# Substitutions in a nanobody against ribosomal protein uL23

The binder covers a patch of bacterial uL23, a protein of the large ribosomal subunit, where a short strand and its neighbouring loops meet helix residues and the C-terminal tail. The patch mixes exposed hydrophobic side chains with charges of both signs. All structures and outcomes here are computed, not measured.

Target: MHPLEVLRRPVVTEKSVLMAEEGKYVFQTHPNANKMQIKEAVTQAFEVTVLKVNTLTMPGKRRRSRQRGGWESRSKAWKKAIVTLAPGERIELFESP

Starting nanobody, 117 residues: QVQLAESGGGLVQPGGSLRLSCSASGGVSGIIVLGWYRQAPGKQRELVASIWTSTSRITNYADSVKGRFTISRDNVEKRVYLEMNNLKPEDTAVYYCNADARRNEYWGQGTQVTVSS

Computed backbone of the complex, before any changes:
């Protein structure tokens, strides 16, 4: 897996914006990416020092497809990574004017 | 607030090429990822390609289009492009432009791409 394929998208919510003030950034990553691959991808893409990577698998959303039985389908699970940067470092996720 | 407009779809023979274009207008600040999704009849909408708006310009592609499709963007014009080469019948779908901004996700109306002999 190439480092450029590890990071899928940044996760930007009210919570993750507050975490950025503490040097923590949240990403959706390739499901097969491990912590070392995520650390290297972030370091290479943004030229920052990564102190720690935490990952967890997020469940997919449930969808009801009931016709007669009461069965359901679930959207794909995805991997969430929380990356902690060295003090004073930041990642700019938005296009600047 | 963000409005997306797609163009460039059409009918093409297998092995042919098309270039899709999407323009973003309105309150375009805050967009973090631009991309293309597609939906074939009876299937779920799937990611085709995405590009980050940051200076890193990270791109992602679905495995099925890797090496054949290229996503790019114009920073000045706020446009995103999908160059599609070596098109196959299984690429037939409605292609949607997508903008992911902080708390909101925006979609274009879609442009039909049909690959048929």
């Amino acid at each position: 897996m190439h480092p450029l394929e590890v990071l899928r998208r940044p996760v930007v919510t009210e919570k993750s914006v507050l975490m950025a003030e503490e040097g923590k950034y949240v990403f959706q990553t390739h499901p097969n990416a491990n912590k070392m691959q995520i650390k290297e991808a972030v370091t290479q893409a943004f030229e920052v020092t990564v102190l720690k990577v935490n990952t967890l698998t997020m469940p997919g959303k449930r969808r009801r497809s009931r016709q007669r039985g009461g069965w359901e389908s679930r959207s794909k699970a995805w991997k969430k990574a929380i990356v902690t940067l060295a003090p004073g470092e930041r990642i700019e996720l938005f296009e600047s004017p | 607030q963000v409005q997306l407009a797609e163009s460039g779809g059409g009918l093409v023979q297998p092995g042919g090429s098309l270039r899709l274009s999407c323009s973003a207008s309105g309150g375009v600040s805050g967009i973090i990822v631009l991309g293309w999704y597609r939906q074939a009849p009876g299937k779920q909408r799937e990611l085709v390609a995405s590009i980050w708006t940051s200076t890193s310009r990270i791109t992602n592609y679905a495995d099925s289009v890797k090496g054949r499709f290229t996503i790019s963007r114009d920073n000045v014009e706020k446009r995103v492009y999908l160059e599609m080469n070596n098109l196959k019948p299984e690429d037939t779908a409605v292609y949607y432009c997508n903008a992911d901004a902080r708390r909101n996700e925006y979609w274009g109306q879609g442009t039909q791409v049909t690959v048929s002999s």

Numbering runs sequentially along each chain, with no antibody scheme. At the start, the binder's CDR2 residue Trp52 lies against target Leu7, Arg8, Arg9, Pro10, Phe27 and Phe46. CDR1 covers target Pro10, Val12 and Phe94, CDR3 pairs with Arg9 and Glu14, and the framework reaches Glu5 and Glu95. Each round makes substitutions in the binder and compares the result with the incumbent, the best design so far.

Round 1. Arg103→Tyr is predicted to bind about as well as the starting design, which stays. In CDR3, Arg103 packs against target Glu14 and forms a salt bridge with it, whereas tyrosine only grazes it. That ion pair appears to contribute little here.

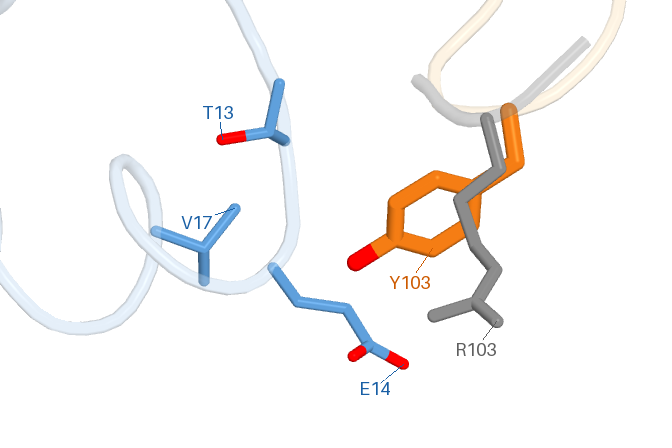
Arg103→Tyr near target Thr13, Glu14 and Val17, with the old side chain gray, the new one orange and target residues blue. In every panel, a dashed line is a polar contact in that particular model; the discussion ignores those that don't recur across predictions.

Round 2. The Ser56→Pro/Arg102→Met variant models as a stronger binder and becomes the incumbent. Proline in CDR2 keeps serine's contacts with target Ala45 and Phe46, and methionine in CDR3 keeps arginine's with Val12 and Phe94. Both put nonpolar side chains on nonpolar surface, and proline may stiffen its loop, but their contributions cannot be separated. The gain comes although binder Ile58 leaves Ala45, Asn60 loses its hydrogen bond to the Arg8 backbone, and Lys66 parts from Glu5.

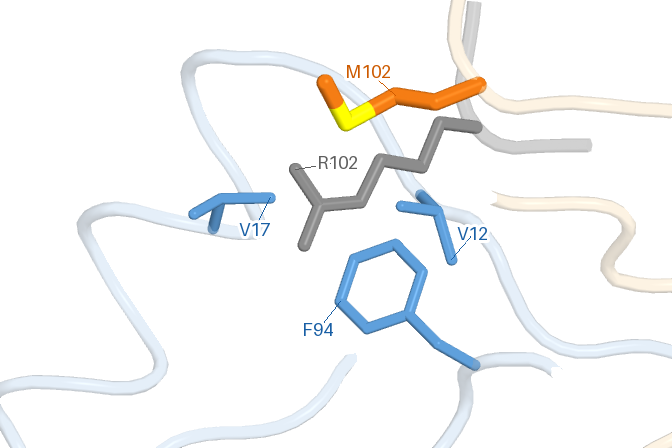
Arg102→Met beside target Val12, Val17 and Phe94.

Round 3. Consider Thr55→Arg/Arg103→Tyr, which leaves predicted binding about where it was. Either residue at CDR2 position 55 merely brushes target Phe46. Arg103 is now only just in reach of target Glu14, while Tyr103 packs against it and makes a hydrogen bond, and binder Met102 also meets it. These additions bring no net benefit, and the incumbent stands.

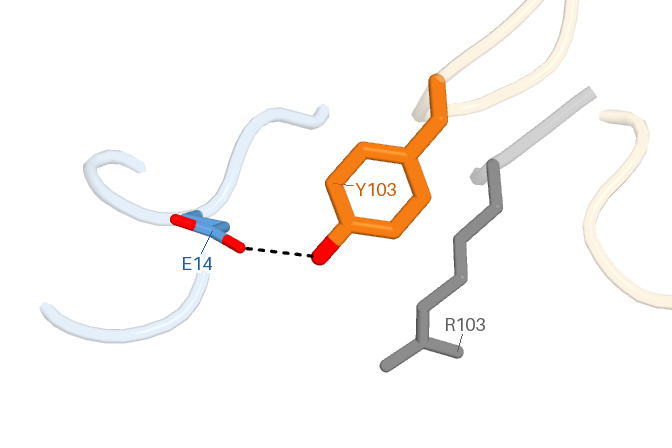
Arg103→Tyr beside target Glu14.

Round 4. With Ala101→Thr/Asn104→Ala, computed binding moves in neither direction, and the pair is not kept. Neither CDR3 position holds a persistent contact with the target before or after, which probably explains the indifference.

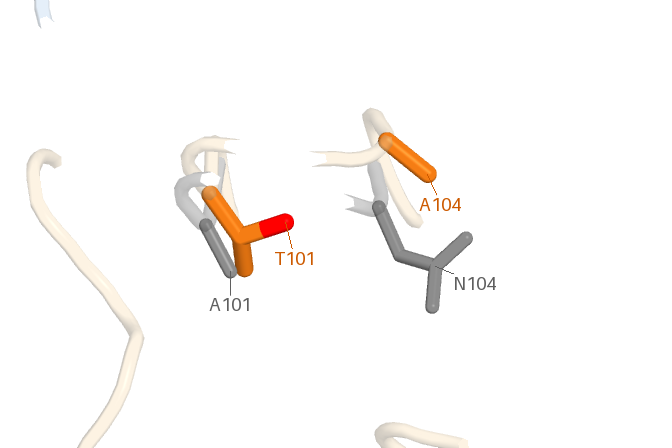
Ala101→Thr/Asn104→Ala, with no target residue near enough to draw.

Round 5. Asp100→Glu gives what is predicted to be a tighter binder, and it is carried forward. Both acids form a salt bridge from CDR3 to target Arg9, but the extra methylene may let glutamate do so with less strain. The binder's Lys66 also regains target Glu5, and Met102 picks up Glu14. As the only substitution in this round, it earns the credit.

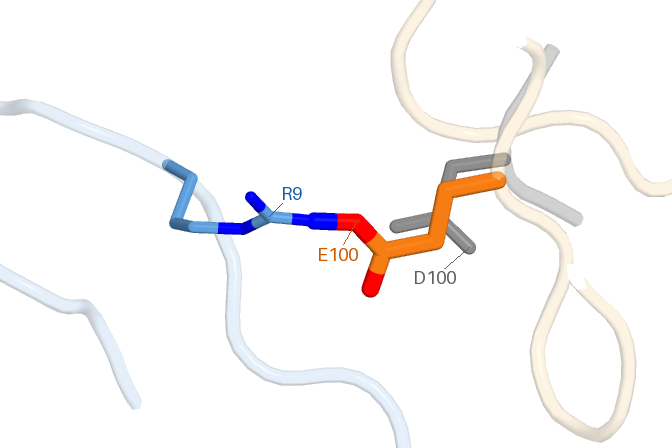
Asp100→Glu facing target Arg9.

Round 6. Following Ser29→Ile/Ile31→Phe, the nanobody is expected to bind more tightly, and this becomes the incumbent. The contacts do not explain why. In CDR1, position 29 has no lasting contact either way, and a glancing touch on target Phe94 and Glu95 at position 31 becomes one on Phe94 alone. Binder Arg103 stops packing on Glu14, though it has a salt bridge there. An effect on loop shape is possible.

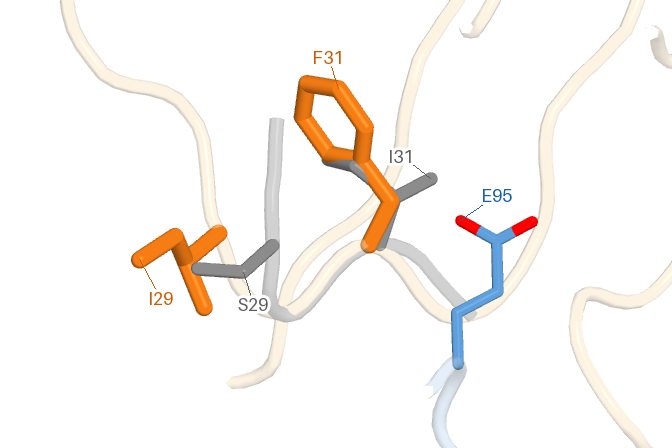
Ser29→Ile/Ile31→Phe, with target Glu95.

Round 7. Ser54→Asp/Ile58→Val is likely to bind far worse than the incumbent and is dropped. These CDR2 positions had rested on target Leu93 and Phe46 respectively, and the variant cannot be placed reliably. A carboxylate beside leucine could be costly, as could shortening the side chain that reaches phenylalanine, but neither is tested alone.

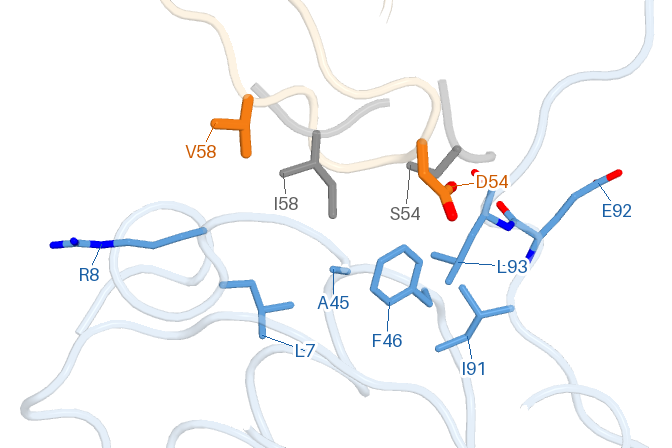
Ser54→Asp/Ile58→Val among target Leu7, Arg8, Ala45, Phe46, Ile91, Glu92 and Leu93.

Round 8. Pro56→Gly/Arg103→Gly appears in the model to be a much weaker binder, and the incumbent stays. The glycines give up the packing on target Ala45 and Phe46 and the salt bridge to Glu14. Three other CDR2 links of the incumbent also go: Thr53 to the target's Leu93 backbone, Thr55 backbone to Glu92 backbone, and the Arg57 salt bridge to Glu95. New contacts from binder Ile58 to Leu7 and Ala45, and a backbone hydrogen bond from Phe31 to Glu95, do not compensate. A loosened CDR2 is a plausible cause, though the CDR3 glycine may contribute.

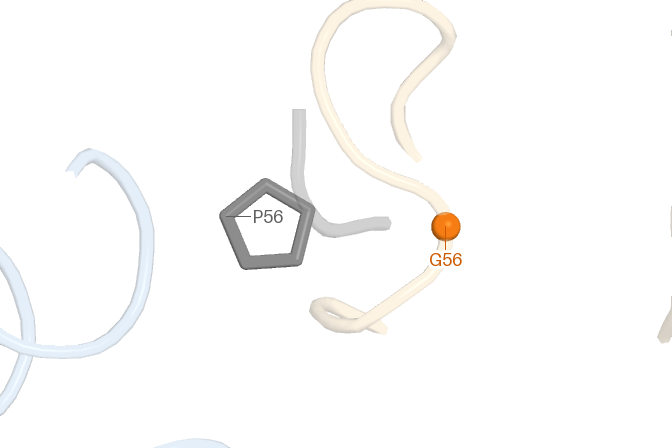
Pro56→Gly, with the old binder laid onto the new pose and no target residue near enough to draw.

Round 9. Take Thr55→Val/Met102→Arg, which sharply worsens predicted binding and is set aside. Val55 lacks the backbone hydrogen bond to target Glu92 and only skims Phe46. Valine has the same backbone groups as threonine, so the loop presumably sits differently. Met102 had lain along target Val12, Thr13 and Glu14, whereas arginine lies on Val17 and Phe94, and binder Arg73 stops packing on Glu95. Either substitution could be responsible.

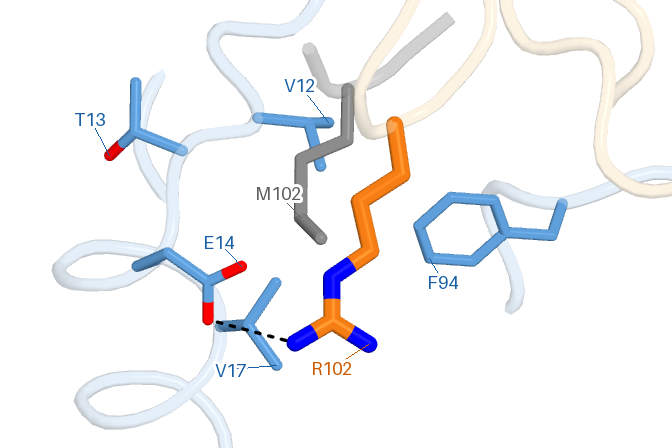
Met102→Arg near target Val12, Thr13, Glu14, Val17 and Phe94.

Round 10. For Thr53→Arg/Glu100→Leu, the predicted trend is steeply downward, so the incumbent holds. Arg53 retains the hydrogen bond to the target's Leu93 backbone but packs on Leu93 instead of Glu95. Leu100 cannot pair with Arg9 and sits at the fringe of Arg9, Pro10 and Val12. The pose shifts: binder Tyr37 hydrogen-bonds to Arg9, and Ile32 and Trp52 meet Leu93. Meanwhile Ser54 leaves Leu93, and the bonds from Trp52 and Thr55 to the Arg8 and Glu92 backbones break. The missing counter-charge and the added bulk in CDR2 may both matter.

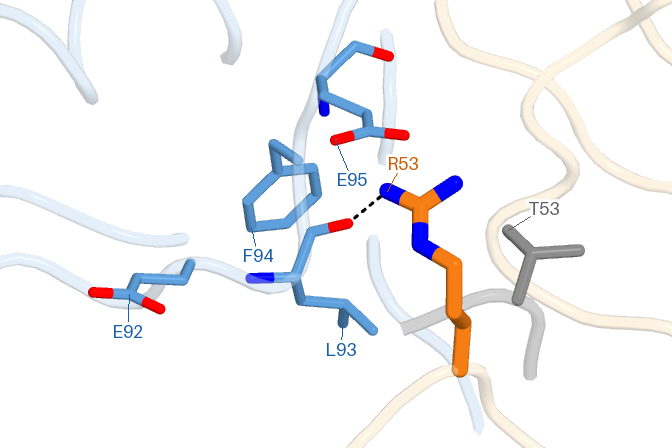
Thr53→Arg beside target Glu92, Leu93, Phe94 and Glu95.

Round 11. Ile32→Leu yields a looser binder in the prediction and is not kept. This CDR1 position still touches target Val12 and Phe94 but exchanges Pro10 for Leu93. Binder Val28 gains target Pro97, while Met102 loses Glu14. Since the two residues are isomers, shape is the likely issue, with isoleucine's branching better placed to cover Pro10.

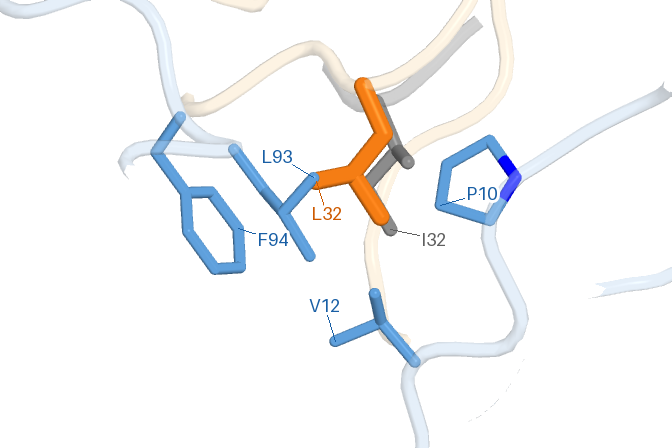
Ile32→Leu among target Pro10, Val12, Leu93 and Phe94.

Round 12. After Gly30→Ile/Thr55→His, the nanobody is expected to bind far less tightly, and the incumbent remains. Gly30 in CDR1 had just reached target Phe94, and Thr55 had bonded to the Glu92 backbone. No dependable pose emerges for the variant. Isoleucine may crowd a turn that needs glycine, or histidine may disturb CDR2, but these are conjectures.

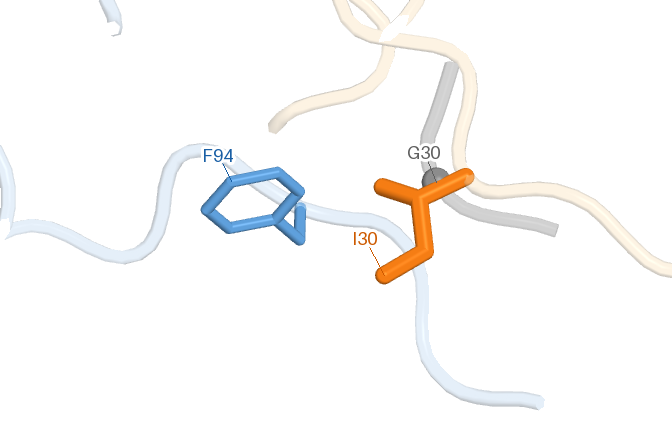
Gly30→Ile near target Phe94, with the variant laid onto the earlier design's pose.

Round 13. Glu100→Asp/Arg103→Tyr is predicted to bind worse than the incumbent and is dropped. Asp100 still pairs with target Arg9, and Tyr103 replaces the Glu14 salt bridge with a hydrogen bond and packing. Binder Trp52 gains Leu93, but Thr55 loses its backbone bond to Glu92. Given that tyrosine made little difference earlier and glutamate helped on its own, the shorter acid is the likelier cause.

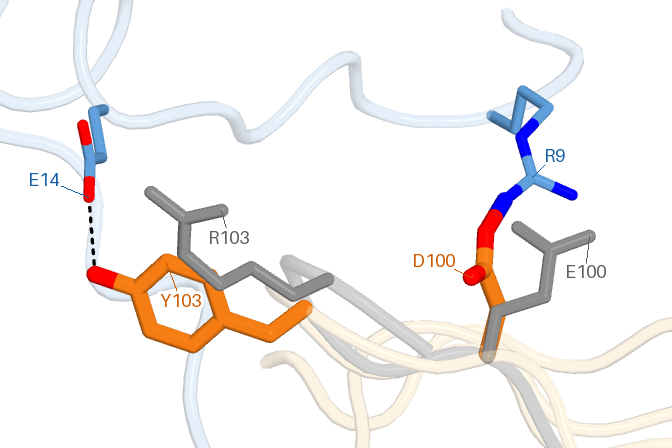
Glu100→Asp/Arg103→Tyr with target Arg9 and Glu14.

Round 14. The Arg57→Ser/Met102→Glu variant models as a far weaker binder and is discarded. Serine gives up arginine's packing and salt bridge with target Glu95. Glu102 keeps Val12 but loses Thr13 and Glu14, perhaps repelled by the latter. Binder Arg73 stops packing on Glu95, while Asn75 starts to, and Ile58 gains Ala45. Both substitutions make the binder more negative near target acids, which probably hurts.

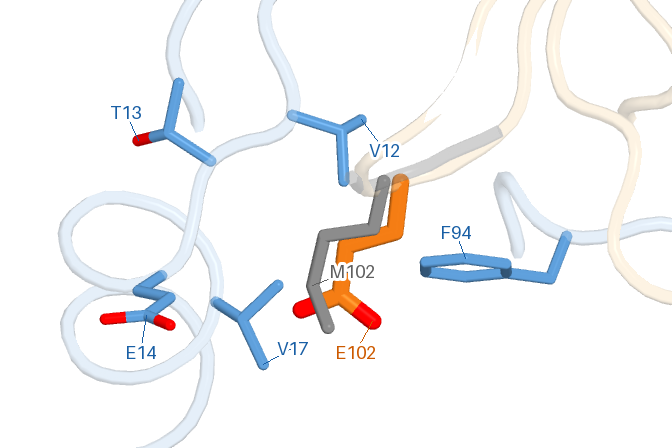
Met102→Glu near target Val12, Thr13, Glu14, Val17 and Phe94.

Round 15. Next is Ile32→Phe/Arg57→Leu, which lowers predicted binding and leaves the incumbent in place. Phenylalanine retains target Pro10, Val12 and Phe94, whereas Leu57 loses Glu95 and finds no stable partner. The lost salt bridge is the visible explanation, although a poorer fit of the aromatic ring is not excluded.

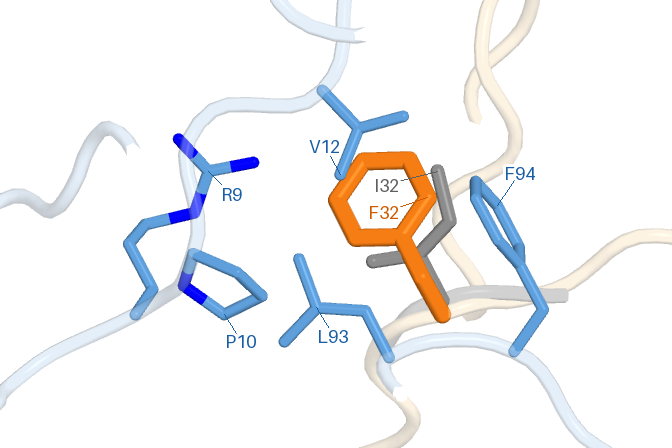
Ile32→Phe among target Arg9, Pro10, Val12, Leu93 and Phe94.

Round 16. With Val33→Trp/Trp52→Leu, computed binding falls a long way, and the pair is not adopted. Val33 had sat on target Pro10, and Trp52 had spanned Leu7 through Pro10, Phe27 and Phe46 while hydrogen-bonding to the Arg8 backbone. The variant has no trustworthy placement. Leucine lacks the indole's breadth and its donor NH, and a tryptophan at position 33 evidently does not rescue it and may itself clash.

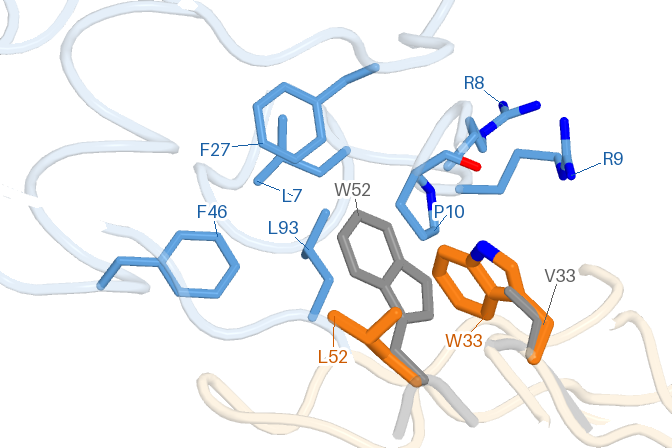
Val33→Trp/Trp52→Leu, laid onto the earlier design's pose, with target Leu7, Arg8, Arg9, Pro10, Phe27, Phe46 and Leu93.

Round 17. Trp52→Gln/Thr55→Ile produces a much looser binder by prediction, so the incumbent is retained. Again the model cannot settle on a binding arrangement. Glutamine can donate a hydrogen bond but offers little surface for the hydrophobic site tryptophan covered. Ile55 also replaces the residue bonded to the target's Glu92 backbone, so position 52 cannot take the blame alone.

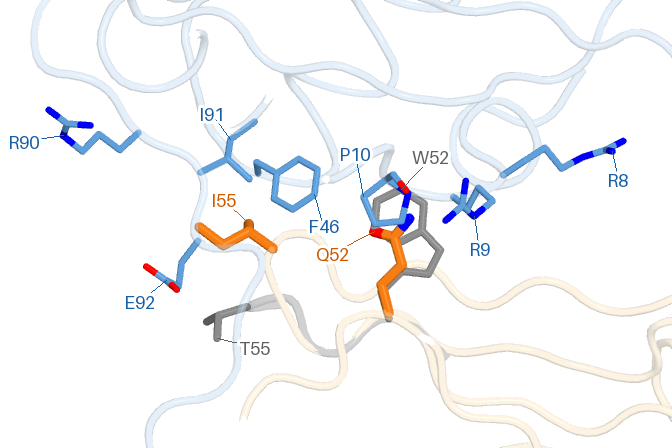
Trp52→Gln/Thr55→Ile, laid onto the earlier design's pose, with target Arg8, Arg9, Pro10, Phe46, Arg90, Ile91 and Glu92.

The best design overall comes from round 6 and carries Ser29→Ile/Ile31→Phe/Ser56→Pro/Asp100→Glu/Arg102→Met. It is predicted to bind far better than the start, with moderate confidence in the modelled interface.

Final sequence: QVQLAESGGGLVQPGGSLRLSCSASGGVIGFIVLGWYRQAPGKQRELVASIWTSTPRITNYADSVKGRFTISRDNVEKRVYLEMNNLKPEDTAVYYCNAEAMRNEYWGQGTQVTVSS

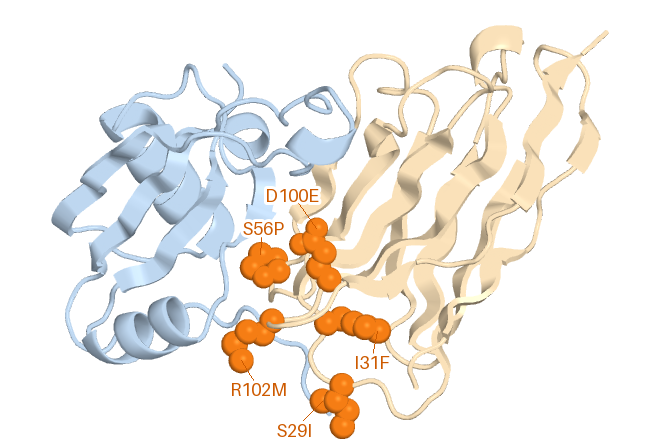
The final complex, with the target pale blue, the binder pale orange and side chains that differ from the start as orange spheres.

The predictions favor a binder built around Trp52, whose broad ring covers target Leu7 through Pro10, Phe27 and Phe46 and bonds to the Arg8 backbone. Nonpolar side chains surround it: Ile32 and Val33 on target Pro10, Pro56 and Ile58 on Phe46, and Met102 along Val12 to Glu14. Small polar residues at binder positions 53 to 55 lie along target Glu92 and Leu93, making backbone hydrogen bonds. At the rim, the favored charges are Glu100 opposite target Arg9, Lys66 opposite Glu5, and Arg57, Arg73 and Lys78 around Glu95. Ile29 and Phe31 help as a pair for unclear reasons, while positions 101, 103 and 104 tolerate some change.

The predictions argue most directly against leucine at binder position 32 and the shorter acid at 100. On evidence from paired substitutions, they also discourage replacing Trp52 or Gly30, placing glycine at 56, removing the charge at 57 or 100, introducing acids at 54 or 102, and changing Thr55 once it bonds to the target backbone.